The target was an HD domain-containing protein from Thermoplasmata.

Target sequence: MLSRDEAIKLLKKYVKDERLLKKSIITELLLRNIAKILREDEELWGLTGLLHNLDYDYTKDNPEKRGSLSANLLENLLPENSINAIKANNYMHTDYIPISSLDKSLISTSELAGFIVTVVQSMPSHHLSEVDIDTLLAKFNDQNFATKSNRNKIKLCEDVGLNLKNYFNLALITLRPISDKLDL

Starting binder sequence: SLEEAFERFKKRPLTAENVKERKREYEEEFRRKGRLSRAGSLYYLIVMILARWLERGSNPEEELENLLSEASPRYRDFLRRLFEFNLESVRRSR

Backbone model:
């Protein structure tokens, strides 16, 4: 399994979009803390999140290949369970169904990362400091906000034992200390 | 085939009392074998939708439509039929 420094270099090689870089790092950090709570492999889970979207720019016109092309790039760099989770993130196109806690957590955190970025961008200051748990819950429950976010995917956290409010609190605790580095 | 799998799943209808154990059964098979069959994996998604409905009061029809919107067209009929059969079976068992 590659090191985090090697993984960051690989990420920046394939992903040029700042929003996607931000989402990838958010997903990594959330998965590390969820893995800690679940007594799973923090490094394995983190790197899976960091690298799950490597093929985004190369699959824009072929969404059915998303995940599979990333998996091919990572085949000898990540363990099989990470590769399967990356494919299962696009389960309706890859024929890989999200069964494991890693599979479900990746889908959930990837979607939550995008949602949090959208919430932050909607705040007057565009800073995470304005976002508390009540803000996240209100925005999540507002059907007219972030209509492209799949809230059912976010709620997959409940299938691994995390209620939604505790999950959102974990996300805020995870991201606040590093918000300046992520331009949140 | 998916048709043969559908007929096998019909022989073990979901009920309000068995949904949680059926979910565990498939999760345990995955942990043991490292995978499920394609049909079993699709069935597991339906079991999850119904389990969430029974446990947390979610909207199972809404969850199905979100699933179908992302599903490969070749699986949509199977998923919808499997959902409708088991939703009715769970309703009758309550």
């Amino acid at each position: 399994m590659l090191s985090r420094d090697e993984a960051i270099k690989l990420l920046k090689k394939y992903v040029k979009d700042e929003r996607l870089l931000k989402k990838s790092i958010i997903t990594e950090l959330l998965l590390r803390n969820i893995a800690k709570i679940l007594r799973e492999d923090e490094e394995l889970w983190g790197l899976t999140g960091l690298l799950h979207n490597l093929d985004y720019d190369y699959t824009k016109d072929n969404p059915e290949k998303r995940g599979s092309l990333s998996a091919n790039l990572l085949e000898n760099l990540l363990p099989e369970n990470s590769i399967n989770a990356i494919k299962a993130n696009n389960y309706m196109h890859t024929d890989y169904i999200p069964i494991s806690s890693l599979d479900k957590s990746l889908i959930s955190t990837s979607e939550l990362a995008g949602f949090i970025v959208t919430v932050v961008q909607s705040m007057p200051s565009h800073h995470l400091s304005e976002v508390d748990i009540d803000t996240l819950l209100a925005k999540f429950n507002d059907q007219n906000f972030a209509t492209k976010s799949n809230r059912n995917k976010i709620k997959l956290c409940e299938d691994v034992g995390l209620n939604l409010k505790n999950y959102f609190n974990l996300a805020l605790i995870t991201l606040r200390p590093i918000s300046d580095k992520l331009d949140l | 085939s998916l048709e043969e799998a559908f007929e096998r799943f019909k022989k073990r209808p979901l009920t309000a009392e068995n949904v949680k154990e059926r979910k565990r059964e498939y999760e345990e098979e995955f942990r043991r074998k490292g995978r499920l069959s394609r049909a079993g994996s699709l069935y597991y998604l339906i079991v999850m939708i119904l389990a969430r409905w029974l446990e947390r009061g979610s909207n199972p029809e809404e969850e199905l439509e979100n699933l179908l919107s992302e599903a490969s067209p070749r699986y949509r009929d199977f998923l919808r039929r499997l959902f409708e059969f088991n939703l009715e079976s769970v309703r009758r068992s309550r």

All structures and effects on binding were computed, and none was measured.

## Trial 1

Judged against the starting sequence, R38V, L45V and Y75H together greatly diminished predicted binding. Binder Arg38, in helix 3, had formed a salt bridge and a backbone hydrogen bond with target Asp95. Binder Leu45 had rested against target Tyr91 and Ile97, while binder Tyr75 only grazed Asp95. The variant could not be placed reliably, perhaps because the valines removed charge and reach.

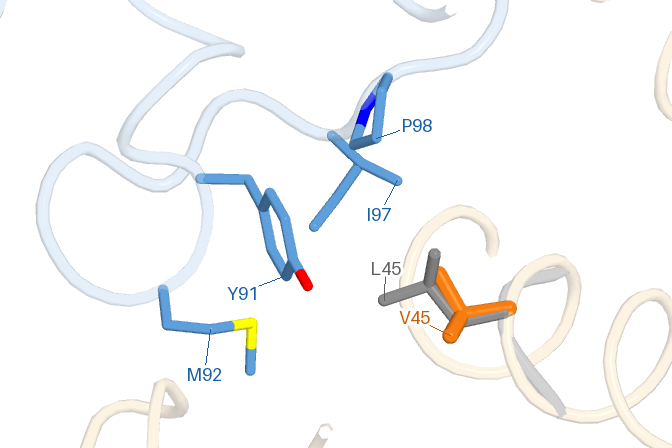
L45V overlaid on the parent pose, with the old side chain gray, the new one orange and target Tyr91, Met92, Ile97 and Pro98 blue. Each close-up shows one of several predicted models, with close polar atoms joined by dashes; the text goes by what most predictions agree on, which may be fewer bonds.

## Trial 2

Incorporating S72W left predicted affinity about the same. Binder Ser72, in a loop, had skimmed target Met92, whereas tryptophan lay against both Met92 and His93. The added surface brought no evident benefit, and serine was retained.

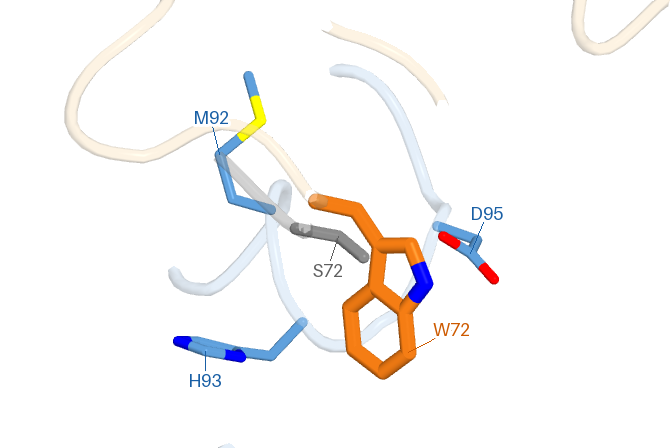
S72W near target Met92, His93 and Asp95.

## Trial 3

Given F30M, the variant was expected to roughly equal the parent sequence in binding. In binder helix 2, Phe30 had contacted target Ile99 and Ser100, and methionine met Ile97 and Ile99 instead. The aromatic ring appeared dispensable, but the mutation was not kept.

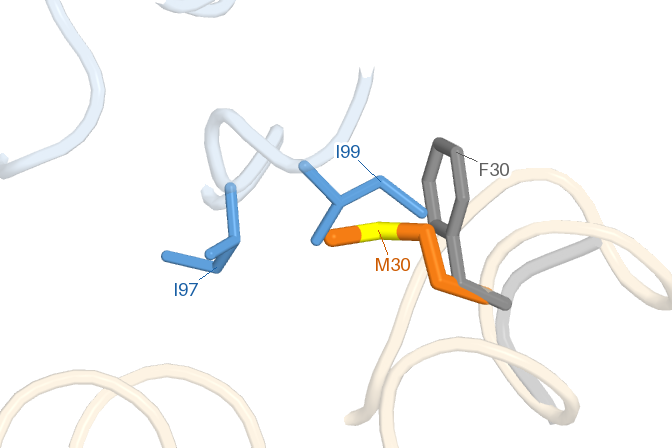
F30M near target Ile97 and Ile99, with the old binder overlaid on the new pose.

## Trial 4

Adding E27P, E63F and A71H made predicted binding much weaker. On the binder, Glu27 had lacked a steady contact, Glu63 had brushed target Asn152, and Ala71 had touched target Met92. No reliable complex emerged. Proline may have disrupted helix 2, although its effect was not isolated.

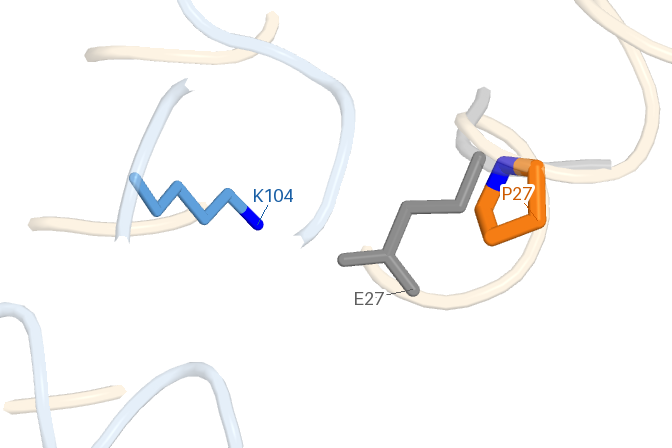
E27P near target Lys104, overlaid on the parent pose.

## Trial 5

Relative to the parent sequence, A71I greatly strengthened the modelled association. Binder loop residue 71 exchanged alanine's contact with target Met92 for isoleucine's contact with target Tyr91. In this setting, the longer nonpolar side chain plausibly reached the aromatic ring better. The variant became the parent sequence.

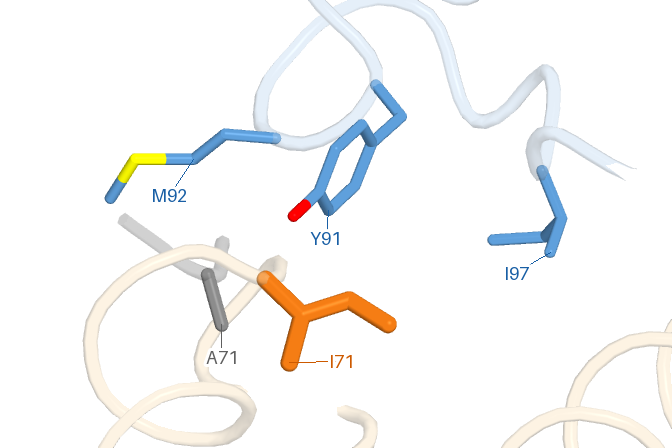
A71I near target Tyr91, Met92 and Ile97.

## Trial 6

S41P, R56L and Y75F conferred greatly diminished predicted binding, with no dependable pose. Binder Ser41 had sat against target Ile97, binder Arg56 had paired with target Glu158 and Asp159, and binder Tyr75 had hydrogen-bonded to target Asp95. Leucine and phenylalanine could not supply these polar interactions, and proline may have distorted helix 3.

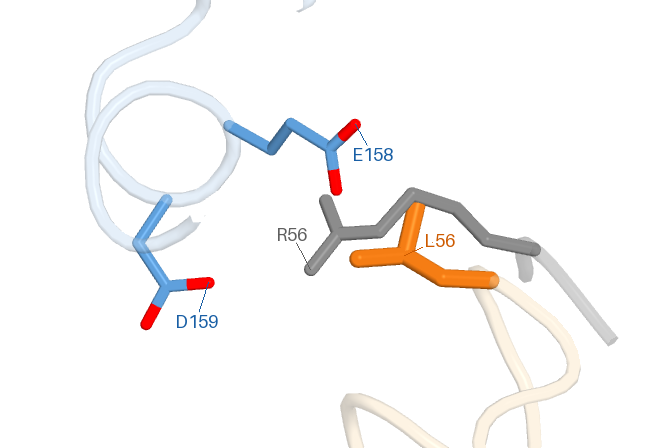
R56L near target Glu158 and Asp159.

## Trial 7

Incorporating Y44E, R52W and Y75M sharply reduced predicted affinity, leaving the binder's placement uncertain. Binder Tyr44 had contacted target Ile99 and hydrogen-bonded to Lys104. Binder Arg52 had formed a salt bridge with target Asp159, and binder Tyr75 a hydrogen bond with target Asp95. Losing the charge, the hydroxyls or the aromatic packing could each have contributed.

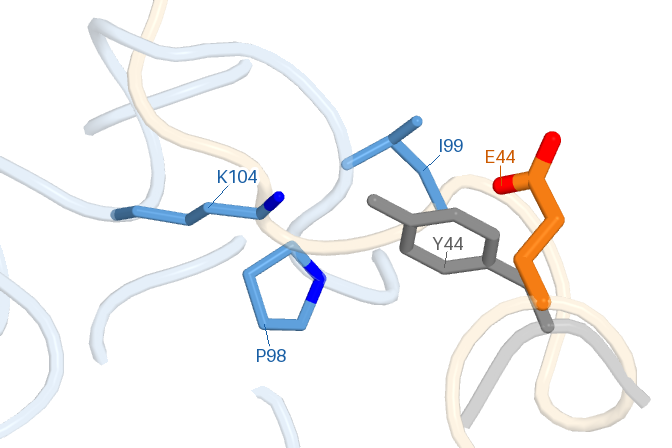
Y44E near target Pro98, Ile99 and Lys104, overlaid on the parent pose.

## Trial 8

Given F30S, the variant was expected to surpass the parent sequence in binding. Serine kept the contact with target Ile99 but lost that with Ser100. Elsewhere, binder Arg35 came to rest against target Tyr96, and binder Tyr44 against target Lys104. Because methionine had been neutral here, a small side chain may have let neighboring residues settle closer. F30S was carried forward.

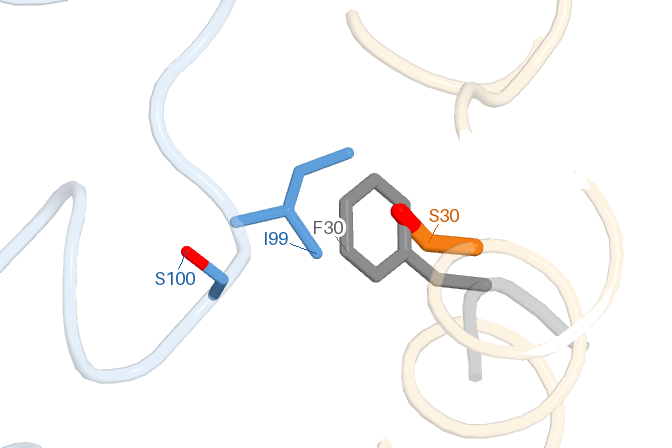
F30S near target Ile99 and Ser100.

## Trial 9

Adding L2E, R52Y and L79I made predicted binding far weaker. Binder positions 2 and 79 had no steady target contact before or after, while Tyr52 replaced arginine's salt bridge to target Asp159 with a hydrogen bond. The pose shifted, separating binder Glu27 from target Lys104 and binder Leu36 from target Ile99. Loss of the charge at position 52 was a plausible but unisolated cause.

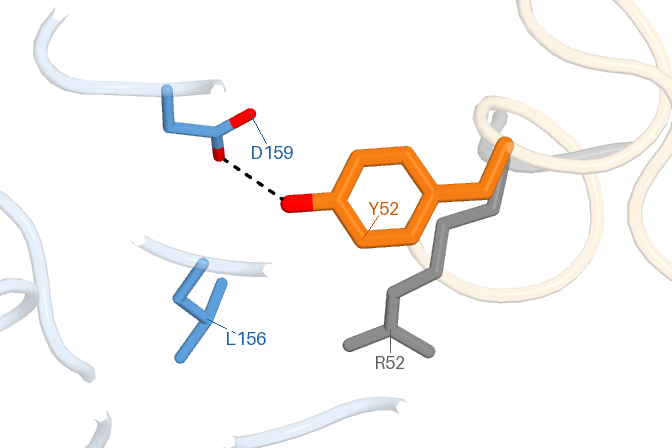
R52Y near target Leu156 and Asp159, with the old binder overlaid on the new pose.

## Trial 10

Relative to the parent sequence, R35E weakened the modelled association. Binder Arg35, in a loop, had lain against target Tyr96, whereas glutamate found no lasting partner. Arginine's long, cationic side chain probably suited the aromatic ring better, and an acid may also have been unfavorable near target Asp95.

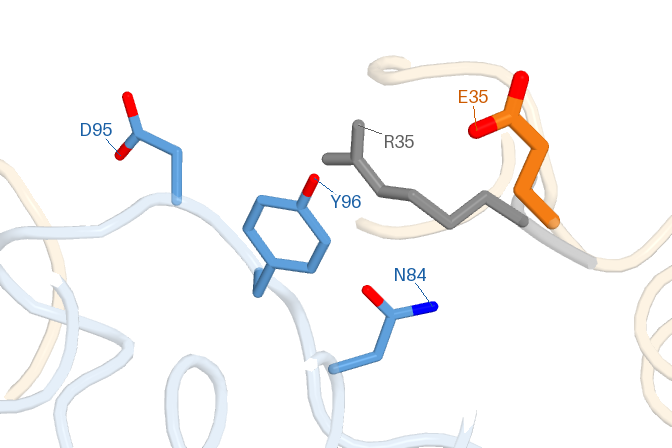
R35E near target Asn84, Asp95 and Tyr96.

## Trial 11

S41T conferred essentially no change in predicted binding. Binder Ser41 had contacted target Ile97, whereas threonine touched and hydrogen-bonded to target Asp95. As the pose moved, binder Glu27 traded its salt bridge with target Lys104 for contact with Ile99, which binder Leu36 and Tyr44 left. Gains and losses apparently balanced, and serine was retained.

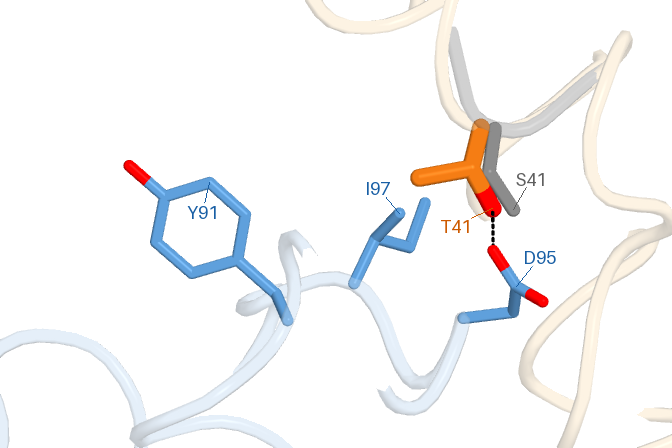
S41T near target Tyr91, Asp95 and Ile97, with the old binder overlaid on the new pose.

## Trial 12

Incorporating L36R, S41G and Y44F greatly reduced predicted affinity. Binder Arg36 lost leucine's contact with target Ile99, and binder Gly41 only brushed target Ile97, which serine had rested against. Binder Phe44 still touched target Ile99 and Lys104 but lacked the hydroxyl that had bonded to the lysine. New contacts elsewhere, including binder Leu42 with target Ile97, evidently did not compensate.

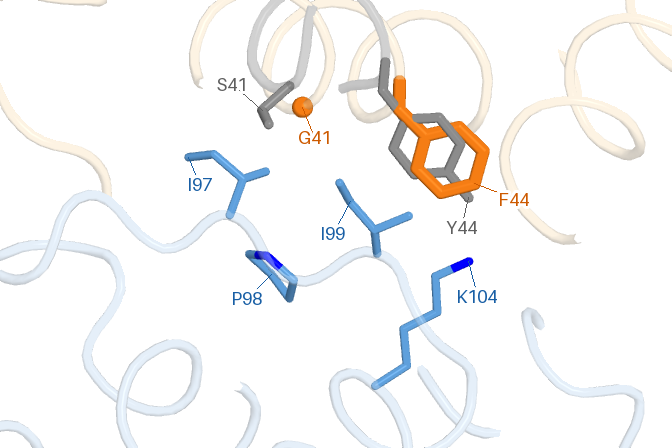
Y44F and S41G near target Ile97, Pro98, Ile99 and Lys104.

## Trial 13

Given R56Y, I71A and Y75H, the variant was expected to fall short of the parent sequence in binding. Binder Tyr56 stayed against target Glu158 but offered Asp159 a hydrogen bond in place of a salt bridge. Binder His75 lost tyrosine's hydrogen bond to target Asp95. Binder Ala71 contacted target Met92, which isoleucine had by then only grazed. The pose also shifted, so the weakened polar contacts were only a possible explanation.

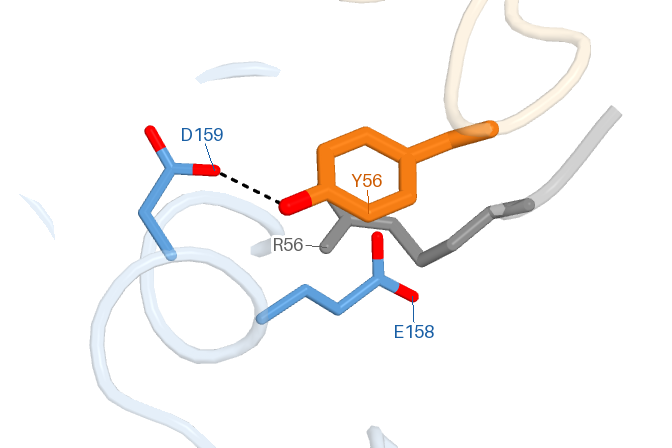
R56Y near target Glu158 and Asp159.

## Trial 14

Adding S30P, R35N and E70Y made predicted binding much weaker. Binder Pro30 kept only marginal contact with target Ile99, and binder Asn35 lost target Tyr96, as glutamate had. In binder helix 4, Tyr70 preserved the hydrogen bond to target Asn150 but gave up glutamate's bond and packing with Tyr91. These losses, or proline within helix 2, could each have mattered.

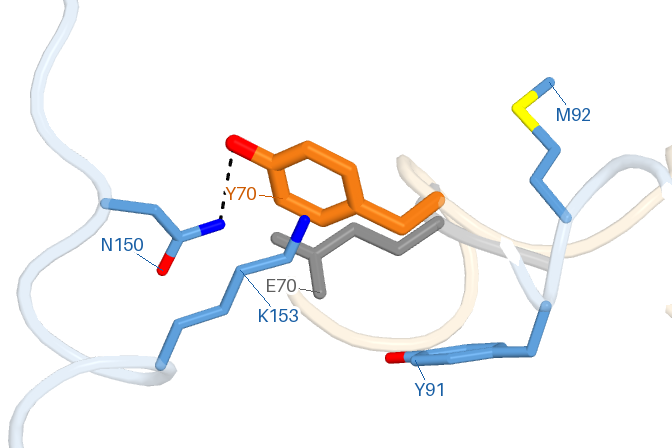
E70Y near target Tyr91, Met92, Asn150 and Lys153.

## Trial 15

Relative to the parent sequence, S37D, I71A and S72E strengthened the modelled association, and all were kept. Binder position 37 had no steady target contact as either residue, and position 71 only skimmed target Met92 before and after. Binder Glu72 lay against target His93 and hydrogen-bonded to it, whereas serine had merely grazed Met92 and Asp95. The pose shifted, bringing binder Glu27 and Arg31 onto target Ile99 and binder Ser30 onto target Ile97. The His93 bond, absent with tryptophan, may have helped, but no mutation could be credited alone.

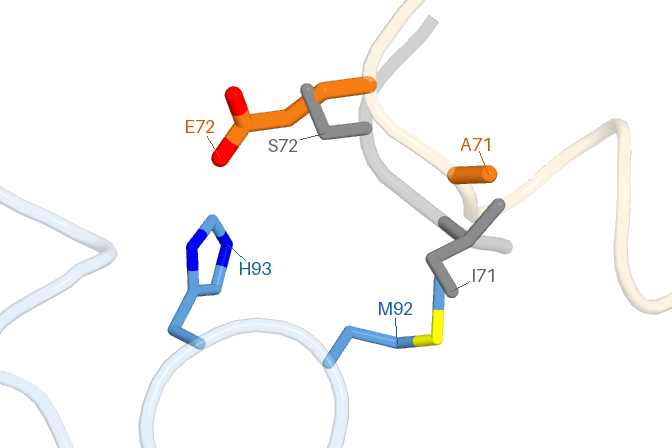
S72E and I71A near target Met92 and His93, with the old binder overlaid on the new pose.

## Final design and target preferences

The best design carried F30S, S37D and S72E, with position 71 back to alanine. Its interface was modelled with confidence, and it was predicted to bind far better than the starting sequence.

Final binder sequence: SLEEAFERFKKRPLTAENVKERKREYEEESRRKGRLDRAGSLYYLIVMILARWLERGSNPEEELENLLSEAEPRYRDFLRRLFEFNLESVRRSR

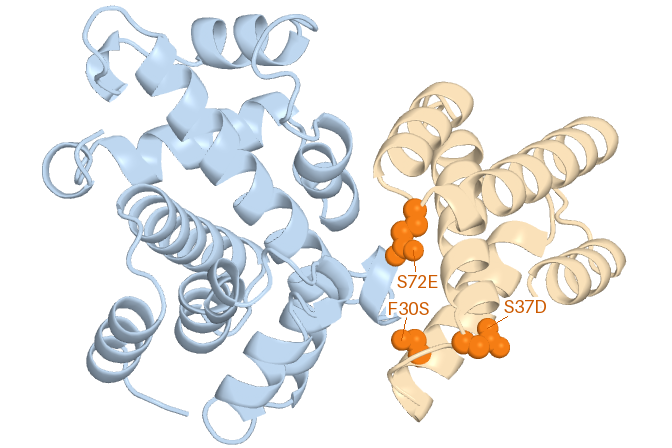
The final complex, with the target pale blue, the binder pale orange and side chains differing from the start as orange spheres.

The predictions favored a binder that combined packing and polar contacts along target residues 91 to 99. Binder Leu45 and Leu67 covered target Tyr91 and Met92, while binder Leu36 and Tyr44 covered target Ile97. Binder Arg38 and Ser41 gave target Asp95 a positive charge and a hydroxyl, and binder Glu72 hydrogen-bonded to target His93. Single mutations supported a small residue at binder position 30 and arginine at 35, beside target Tyr96. Isoleucine at 71 helped greatly in an earlier setting but was not required in the final pose.

At the neighboring patch, the favored designs kept binder Arg52 and Arg56 against target Glu158 and Asp159, and binder Glu70 beside target Asn150 and Lys153. The predictions argued against an acid at position 35 and gave no reward for bulk alone at 72. They also disfavored prolines in binder helices, removal of the interface arginines, and replacement of Tyr44 or Tyr75, although, apart from Arg35, that evidence came only from combined mutations.